Target, CoA-binding protein: MSGFRNPDEQAIAEQLNRTRRIAVVGLSPKEGRPSHGVGAALKRLGFELTAVRPGSHEVMGVPAVPSLRDLNGPVDMAVVFRRPEHVAEVVDDAIAAGVPALWLQDGVIDRDAARRAVDAGLFVVMDRCIYRDGVPLMQADAN

Starting nanobody, numbered sequentially along the chain: EVQLVESGGGVVQPGGSLRLSCVASRIIFSAHKMAWYRQTPGNQRDWLATITSAGKIGYADSVKGRFTVSRDNAKNTVYLQMNSLRPEDTALYYCRDFDYGYWGQGTLVTVSS

Folding the sequences together gives this model.
Amino acid sequence: MSGFRNPDEQAIAEQLNRTRRIAVVGLSPKEGRPSHGVGAALKRLGFELTAVRPGSHEVMGVPAVPSLRDLNGPVDMAVVFRRPEHVAEVVDDAIAAGVPALWLQDGVIDRDAARRAVDAGLFVVMDRCIYRDGVPLMQADAN
Amino acid sequence: EVQLVESGGGVVQPGGSLRLSCVASRIIFSAHKMAWYRQTPGNQRDWLATITSAGKIGYADSVKGRFTVSRDNAKNTVYLQMNSLRPEDTALYYCRDFDYGYWGQGTLVTVSS
Repeated sequence: MSGFRNPDEQAIAEQLNRTRRIAVVGLSPKEGRPSHGVGAALKRLGFELTAVRPGSHEVMGVPAVPSLRDLNGPVDMAVVFRRPEHVAEVVDDAIAAGVPALWLQDGVIDRDAARRAVDAGLFVVMDRCIYRDGVPLMQADAN
Repeated sequence: EVQLVESGGGVVQPGGSLRLSCVASRIIFSAHKMAWYRQTPGNQRDWLATITSAGKIGYADSVKGRFTVSRDNAKNTVYLQMNSLRPEDTALYYCRDFDYGYWGQGTLVTVSS
């Protein structure tokens, strides 16, 4: 009964239509990794990307920072590709950095951390793919 | 282009109260989520409270019951009423337009005997 529930499709569409600058946590330069494919798709769609990945200054031609706390400017959303045991830390970083929206990709699940983010005012989607499940919704409001 | 200006900080004794204000310009204030944060030297910012456009409020556990956030949309202002202040509340306090990620300049609160 209590706990986290994803927003409905209208809320997701509204959030994505307001989104331009995306921090991709766990963006991988390795083809074949989900974050690589989704990252490439987001670039093609015209989103401005920043990578969040320790130990690199650049990933896939976009600038990289070690954590969400190290972002050089505002972002509209963080898209997260991390194993569940790391989600709580990413959520804490997102809250501290004041990131307004958090998208936890397929299999990225921590209901307690997602609840904390929602309680802090973040828009949160969990266990969905932004490209497969989110982007198609952006077209619906035209009618 | 969003400007956020915090004020109301100062020096108070433990157990005292302060009211912080944050005036926002160049936004449709009534439509925005607004938040308060604080930061001590060498640490990341701590979230304190969020107030939505509809007036829904969330508080961090560390301040629940002592701090109250409110807004006055006619004045484009969000407030933080801080009661029962403790030395550990000493920090630079920031207002934030949560939806767009803008930071204010901060106002310093010092709680010392």

All structures were modelled, and whether a substitution strengthened, weakened or preserved binding was decided by computation, not measurement.

The first candidate carried F29V/F98L/D99N. In the starting nanobody, F29 in CDR1 had no stable contact, while in CDR3, F98 lay against target P100, G121 and L122 and D99 grazed target R18. The variant was predicted to bind far worse. It could not be placed reliably on the target, and no single substitution could be blamed.

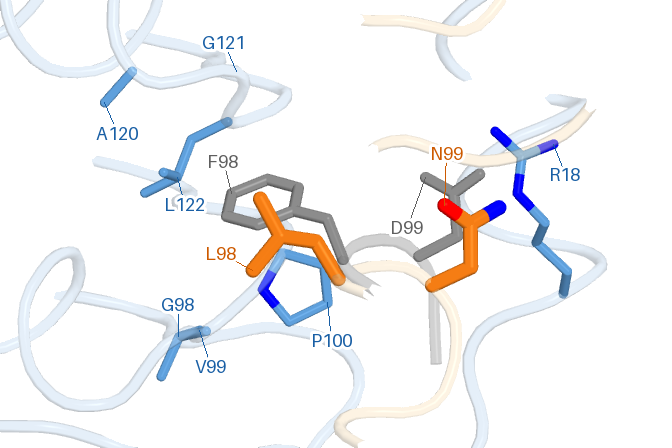
F98L and D99N near target R18, P100, G121 and L122, with old side chains gray, new ones orange and target residues blue. In every panel, a dashed line is a polar contact in that particular model; the text follows the consensus of the predictions, so the two can differ.

Next came T50P/R96W/F98Y. T50 in CDR2 rested on target A120 and hydrogen-bonded to its backbone, R96 in CDR3 did the same at target G98, and F98 covered the neighboring loops. Built into the starting design, these substitutions greatly loosened predicted binding. No dependable complex emerged, possibly because proline and tryptophan could not reproduce those backbone hydrogen bonds.

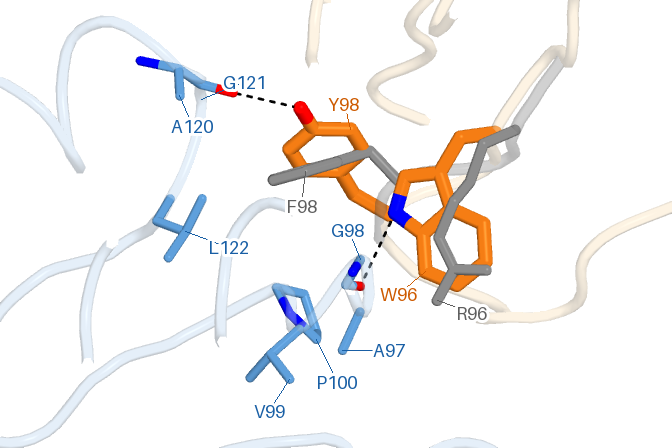
F98Y and R96W beside target G98, P100, G121 and L122.

D99Y/G101Q changed CDR3 residues that only brushed target R18 and P74, respectively. For modelled binding, the pair was strongly detrimental. The binding mode became uncertain, which such light contacts did not explain.

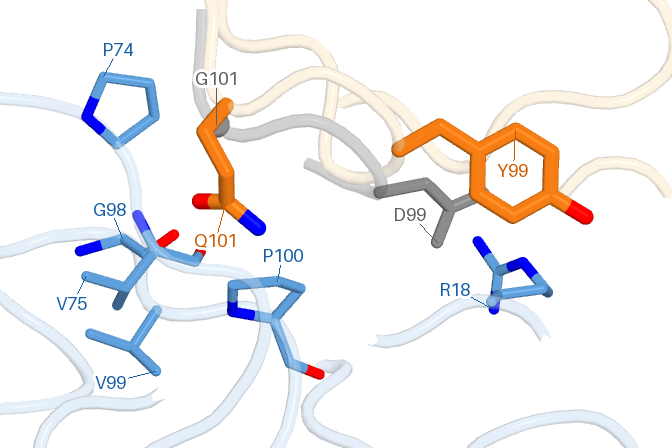
D99Y and G101Q overlaid on the earlier pose, near target R18, P74 and P100.

G58V/F98M/G101P replaced the CDR2 glycine that skimmed target D119, the phenylalanine on target P100, G121 and L122, and the glycine beside target P74. With these substitutions, the modelled complex seemed far more tightly bound, and it became the best design so far. V58 packed against target D119, and P101 against target P74, V75 and P100. M98 kept only target G121, which binder K33 now also leaned on, while framework W47 lost target D119. Filling the space beside the glycines probably helped, and proline may have stiffened CDR3, but the contributions were not separated.

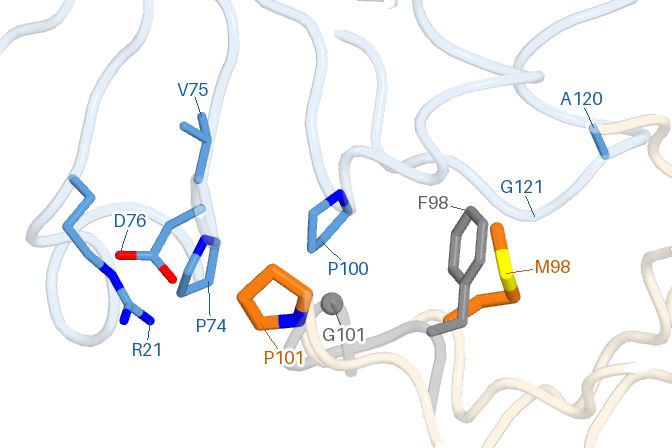
F98M and G101P among target P74, V75, P100 and G121.

Y100I/Y102N was then made on this new background. In CDR3, Y100 grazed target P100, while Y102 hydrogen-bonded to target R21 and lay on target P74. The computed call was far worse. Neither new residue held a stable contact, suggesting that the shorter side chains lacked the reach of tyrosine, whose ring and hydroxyl can offer packing and a hydrogen bond together.

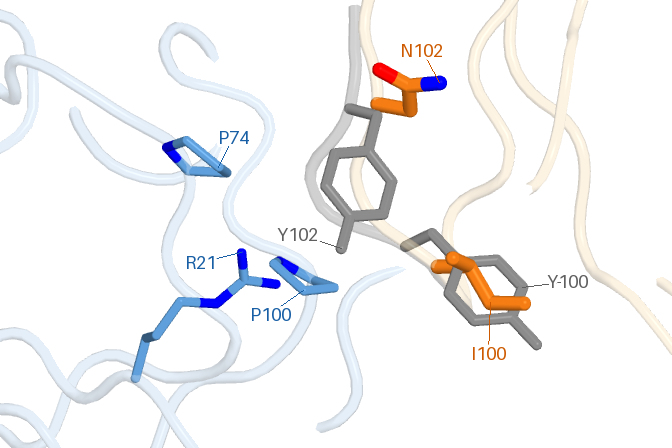
Y102N and Y100I near target R21, P74 and P100.

T50V/D99Y altered the threonine bonded to the target A120 backbone and the aspartate at the fringe of target R18 and P100. Predicted binding afterward was much weaker, with no trustworthy pose. Valine has threonine's shape without its hydroxyl, so a lost hydrogen bond was plausible, but D99Y had also appeared in an earlier setback.

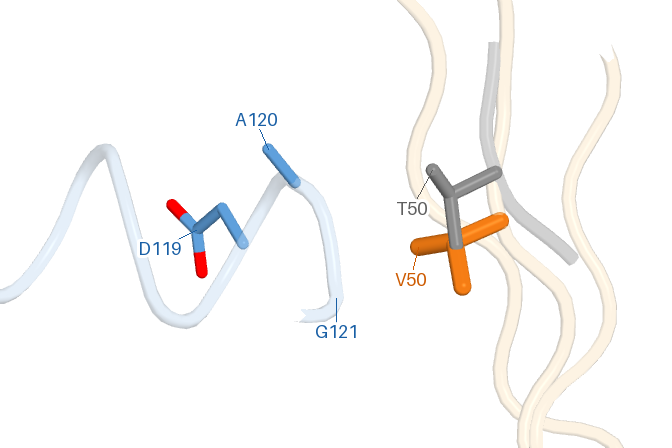
T50V beside target D119, A120 and G121.

The next candidate was K33R/V58Y/D99N. K33 in CDR1 packed against target G121 and hydrogen-bonded to its backbone, V58 sat on target D119, and D99 lightly met target R18 and P100. This variant was expected to bind far worse. Its placement was unreliable; the larger residues at 33 and 58 may have crowded the target loop.

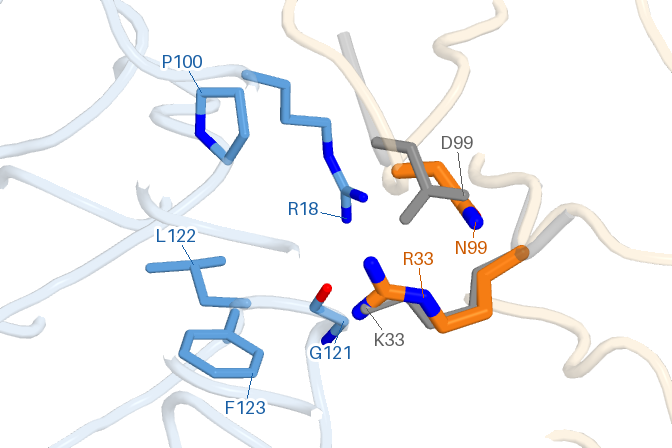
K33R and D99N overlaid on the earlier pose, near target R18, P100, G121 and F123.

In T52K/R96K, CDR2 residue T52 had no lasting contact, whereas R96 held target G98 by packing and a backbone hydrogen bond. Added to the best design so far, the pair tightened predicted binding and was carried forward. K96 preserved both interactions with target G98. K52 hydrogen-bonded to the backbone of target V118 and packed against target D119. Lysine's length and positive charge likely suited this acidic helix end, although T52K was never tested alone.

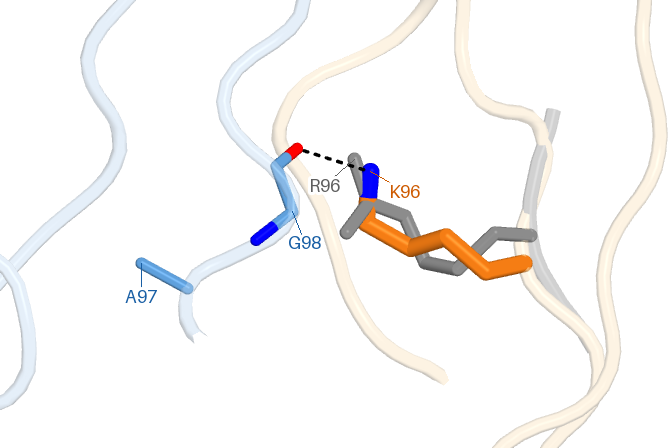
R96K beside target A97 and G98.

T50I/P101V/Y102H changed the residues on target A120, on target P74, V75 and P100, and on target R21 and P74, respectively. The combination was computed to be highly detrimental to binding. No convincing pose remained. Isoleucine lacked the threonine hydroxyl and histidine was shorter than tyrosine, so hydrogen bonds may have been lost on both sides of the site.

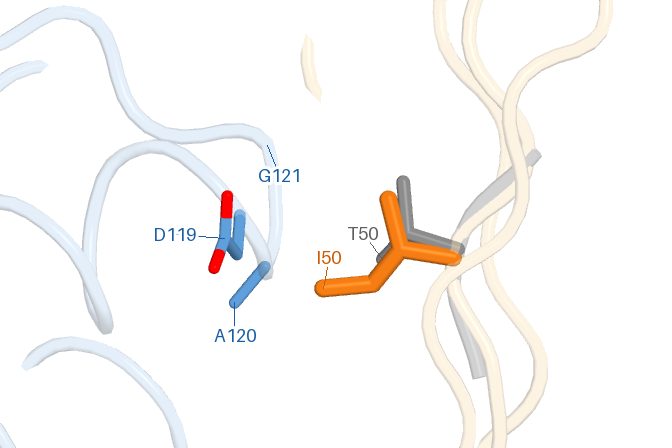
T50I overlaid on the earlier pose, beside target D119, A120 and G121.

P101Y alone replaced the proline nestled against target P74, V75 and P100. With it, the modelled complex seemed more loosely bound. Y101 still met target P74 and P100 but not V75, and binder Y100 gained packing on target R18. Binder Y102, however, lost both its hydrogen bond to target R21 and its contact with target P74. The compact proline had probably helped hold this neighbor in position.

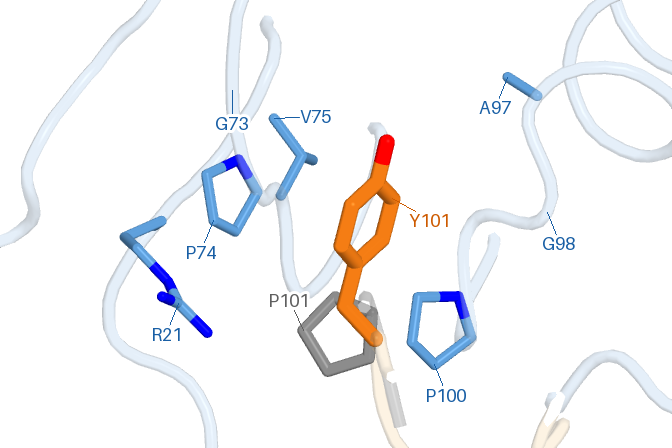
P101Y among target R21, P74, V75 and P100.

T50R/P101S/Y102D again involved the threonine on target A120, the proline on target P74, V75 and P100, and the tyrosine bonded to target R21. The prediction came out far worse, with no well-defined complex. Arginine may have been too long for position 50, and the small polar residues offered little to pack against the target prolines. Any attraction between binder D102 and target R21 apparently did not compensate.

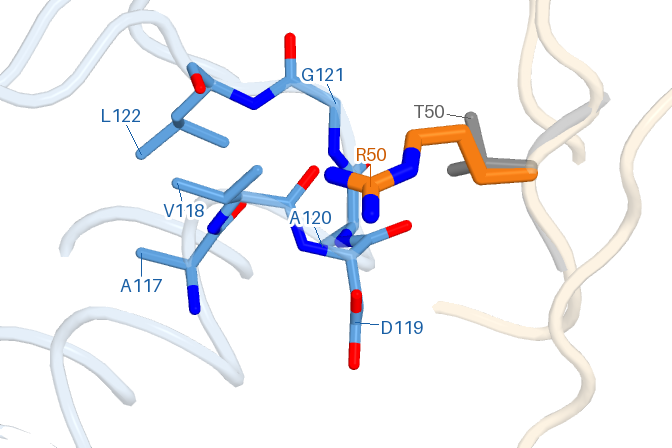
T50R overlaid on the earlier pose, near target V118, D119, A120 and G121.

K33R by itself exchanged the lysine bonded to the backbone of target G121. Binding after this substitution was computed to be much weaker, and the nanobody had no reliable placement. Since the charge was unchanged, the broader guanidinium group probably fitted poorly where lysine's amine had sat. This substitution might also have been enough to account for the K33R/V58Y/D99N result.

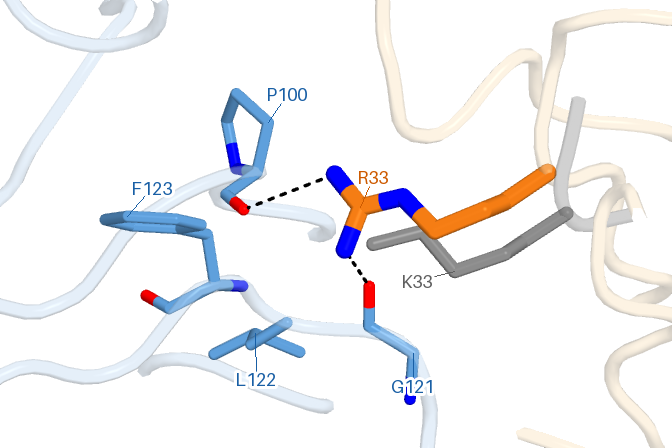
K33R near target P100, G121, L122 and F123.

I28K changed a CDR1 residue with no persistent target contact. The variant was predicted to bind better and became the best design so far. K28 made no stable contact either, so the contacts did not explain the gain.

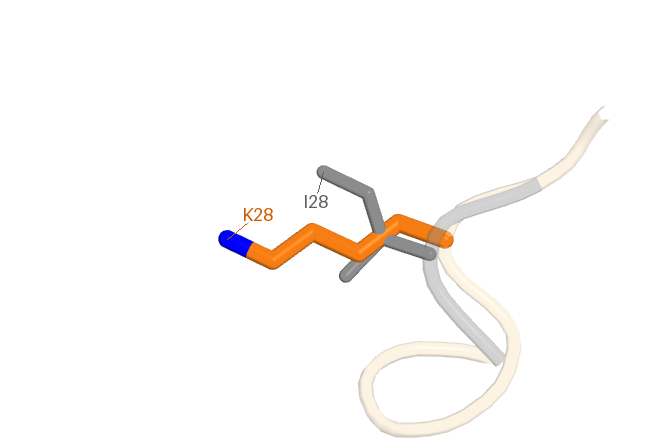
I28K, with no target residue close enough to be drawn.

T50Y/K96Y/M98R replaced the residues hydrogen-bonded to the backbones of target A120 and G98, along with the methionine on target G121. Introduced into the best design so far, they sharply loosened predicted binding. No credible pose was found, perhaps because bulky side chains could not be accommodated so near the target backbone.

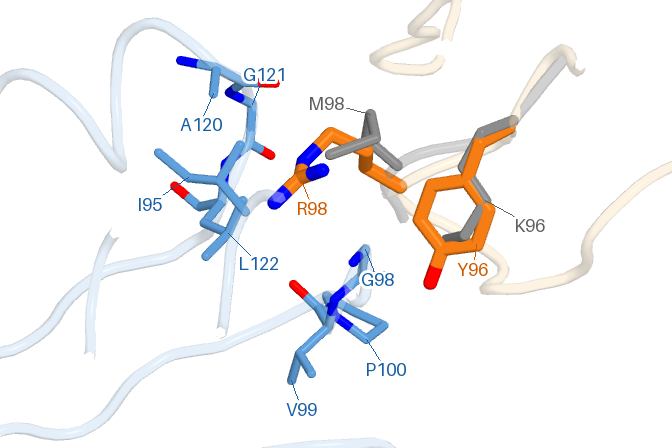
M98R and K96Y overlaid on the earlier pose, near target G98, P100 and G121.

K33S/D99N/Y100K changed the lysine on target G121, the aspartate grazing target P100 and the tyrosine grazing target G98 and P100. For predicted binding, the set was severely detrimental, leaving the pose unresolved. Serine was probably too short to reach the target G121 backbone, though the other substitutions may have contributed.

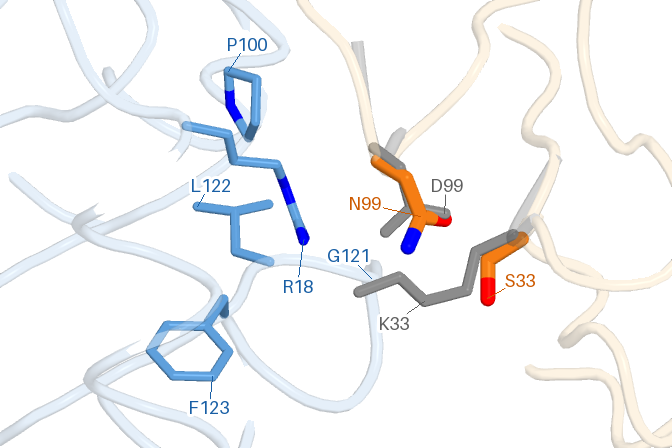
K33S and D99N overlaid on the earlier pose, near target R18, P100 and G121.

The best design overall carried I28K/T52K/G58V/R96K/F98M/G101P and was predicted to bind far better than the start, with a confidently modelled interface: EVQLVESGGGVVQPGGSLRLSCVASRIKFSAHKMAWYRQTPGNQRDWLATIKSAGKIVYADSVKGRFTVSRDNAKNTVYLQMNSLRPEDTALYYCKDMDYPYWGQGTLVTVSS

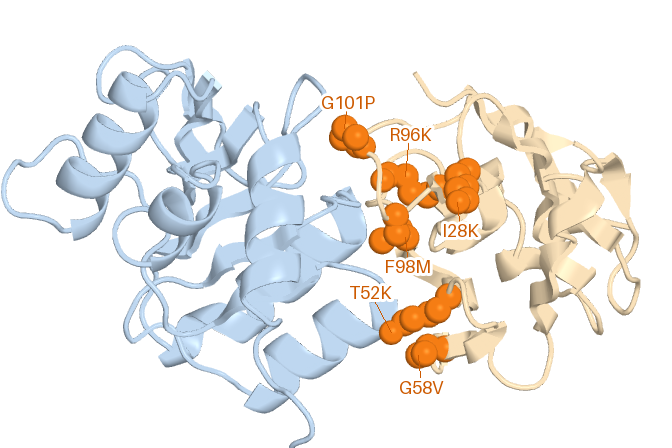
The whole final complex, with the target pale blue, the binder pale orange and side chains that differ from the start as orange spheres.

Against this target, the predictions favored side chains that reach exposed backbone at helix ends and loops: binder K33 to target G121, T50 to A120, K52 to V118 and K96 to G98. Lysine suited the longer reaches and a small hydroxyl-bearing residue suited position 50, while at 96 arginine made the same contacts. Modest nonpolar residues supplied packing, with binder V58 on target D119, M98 on G121 and P101 on P74 and P100, and binder Y102 bridged target R21 and P74. In the framework, never varied, Y37 bonded to the target I95 backbone, Q44 bonded to target R69, and W47 covered target I95 and A120. Lysine at binder position 28 was also favored, for no evident reason.

The predictions argued most directly against arginine at binder position 33 and tyrosine at 101. Every candidate that replaced binder T50, D99, Y100 or Y102 also fared far worse, but always with other substitutions present, so the case for keeping each was less certain.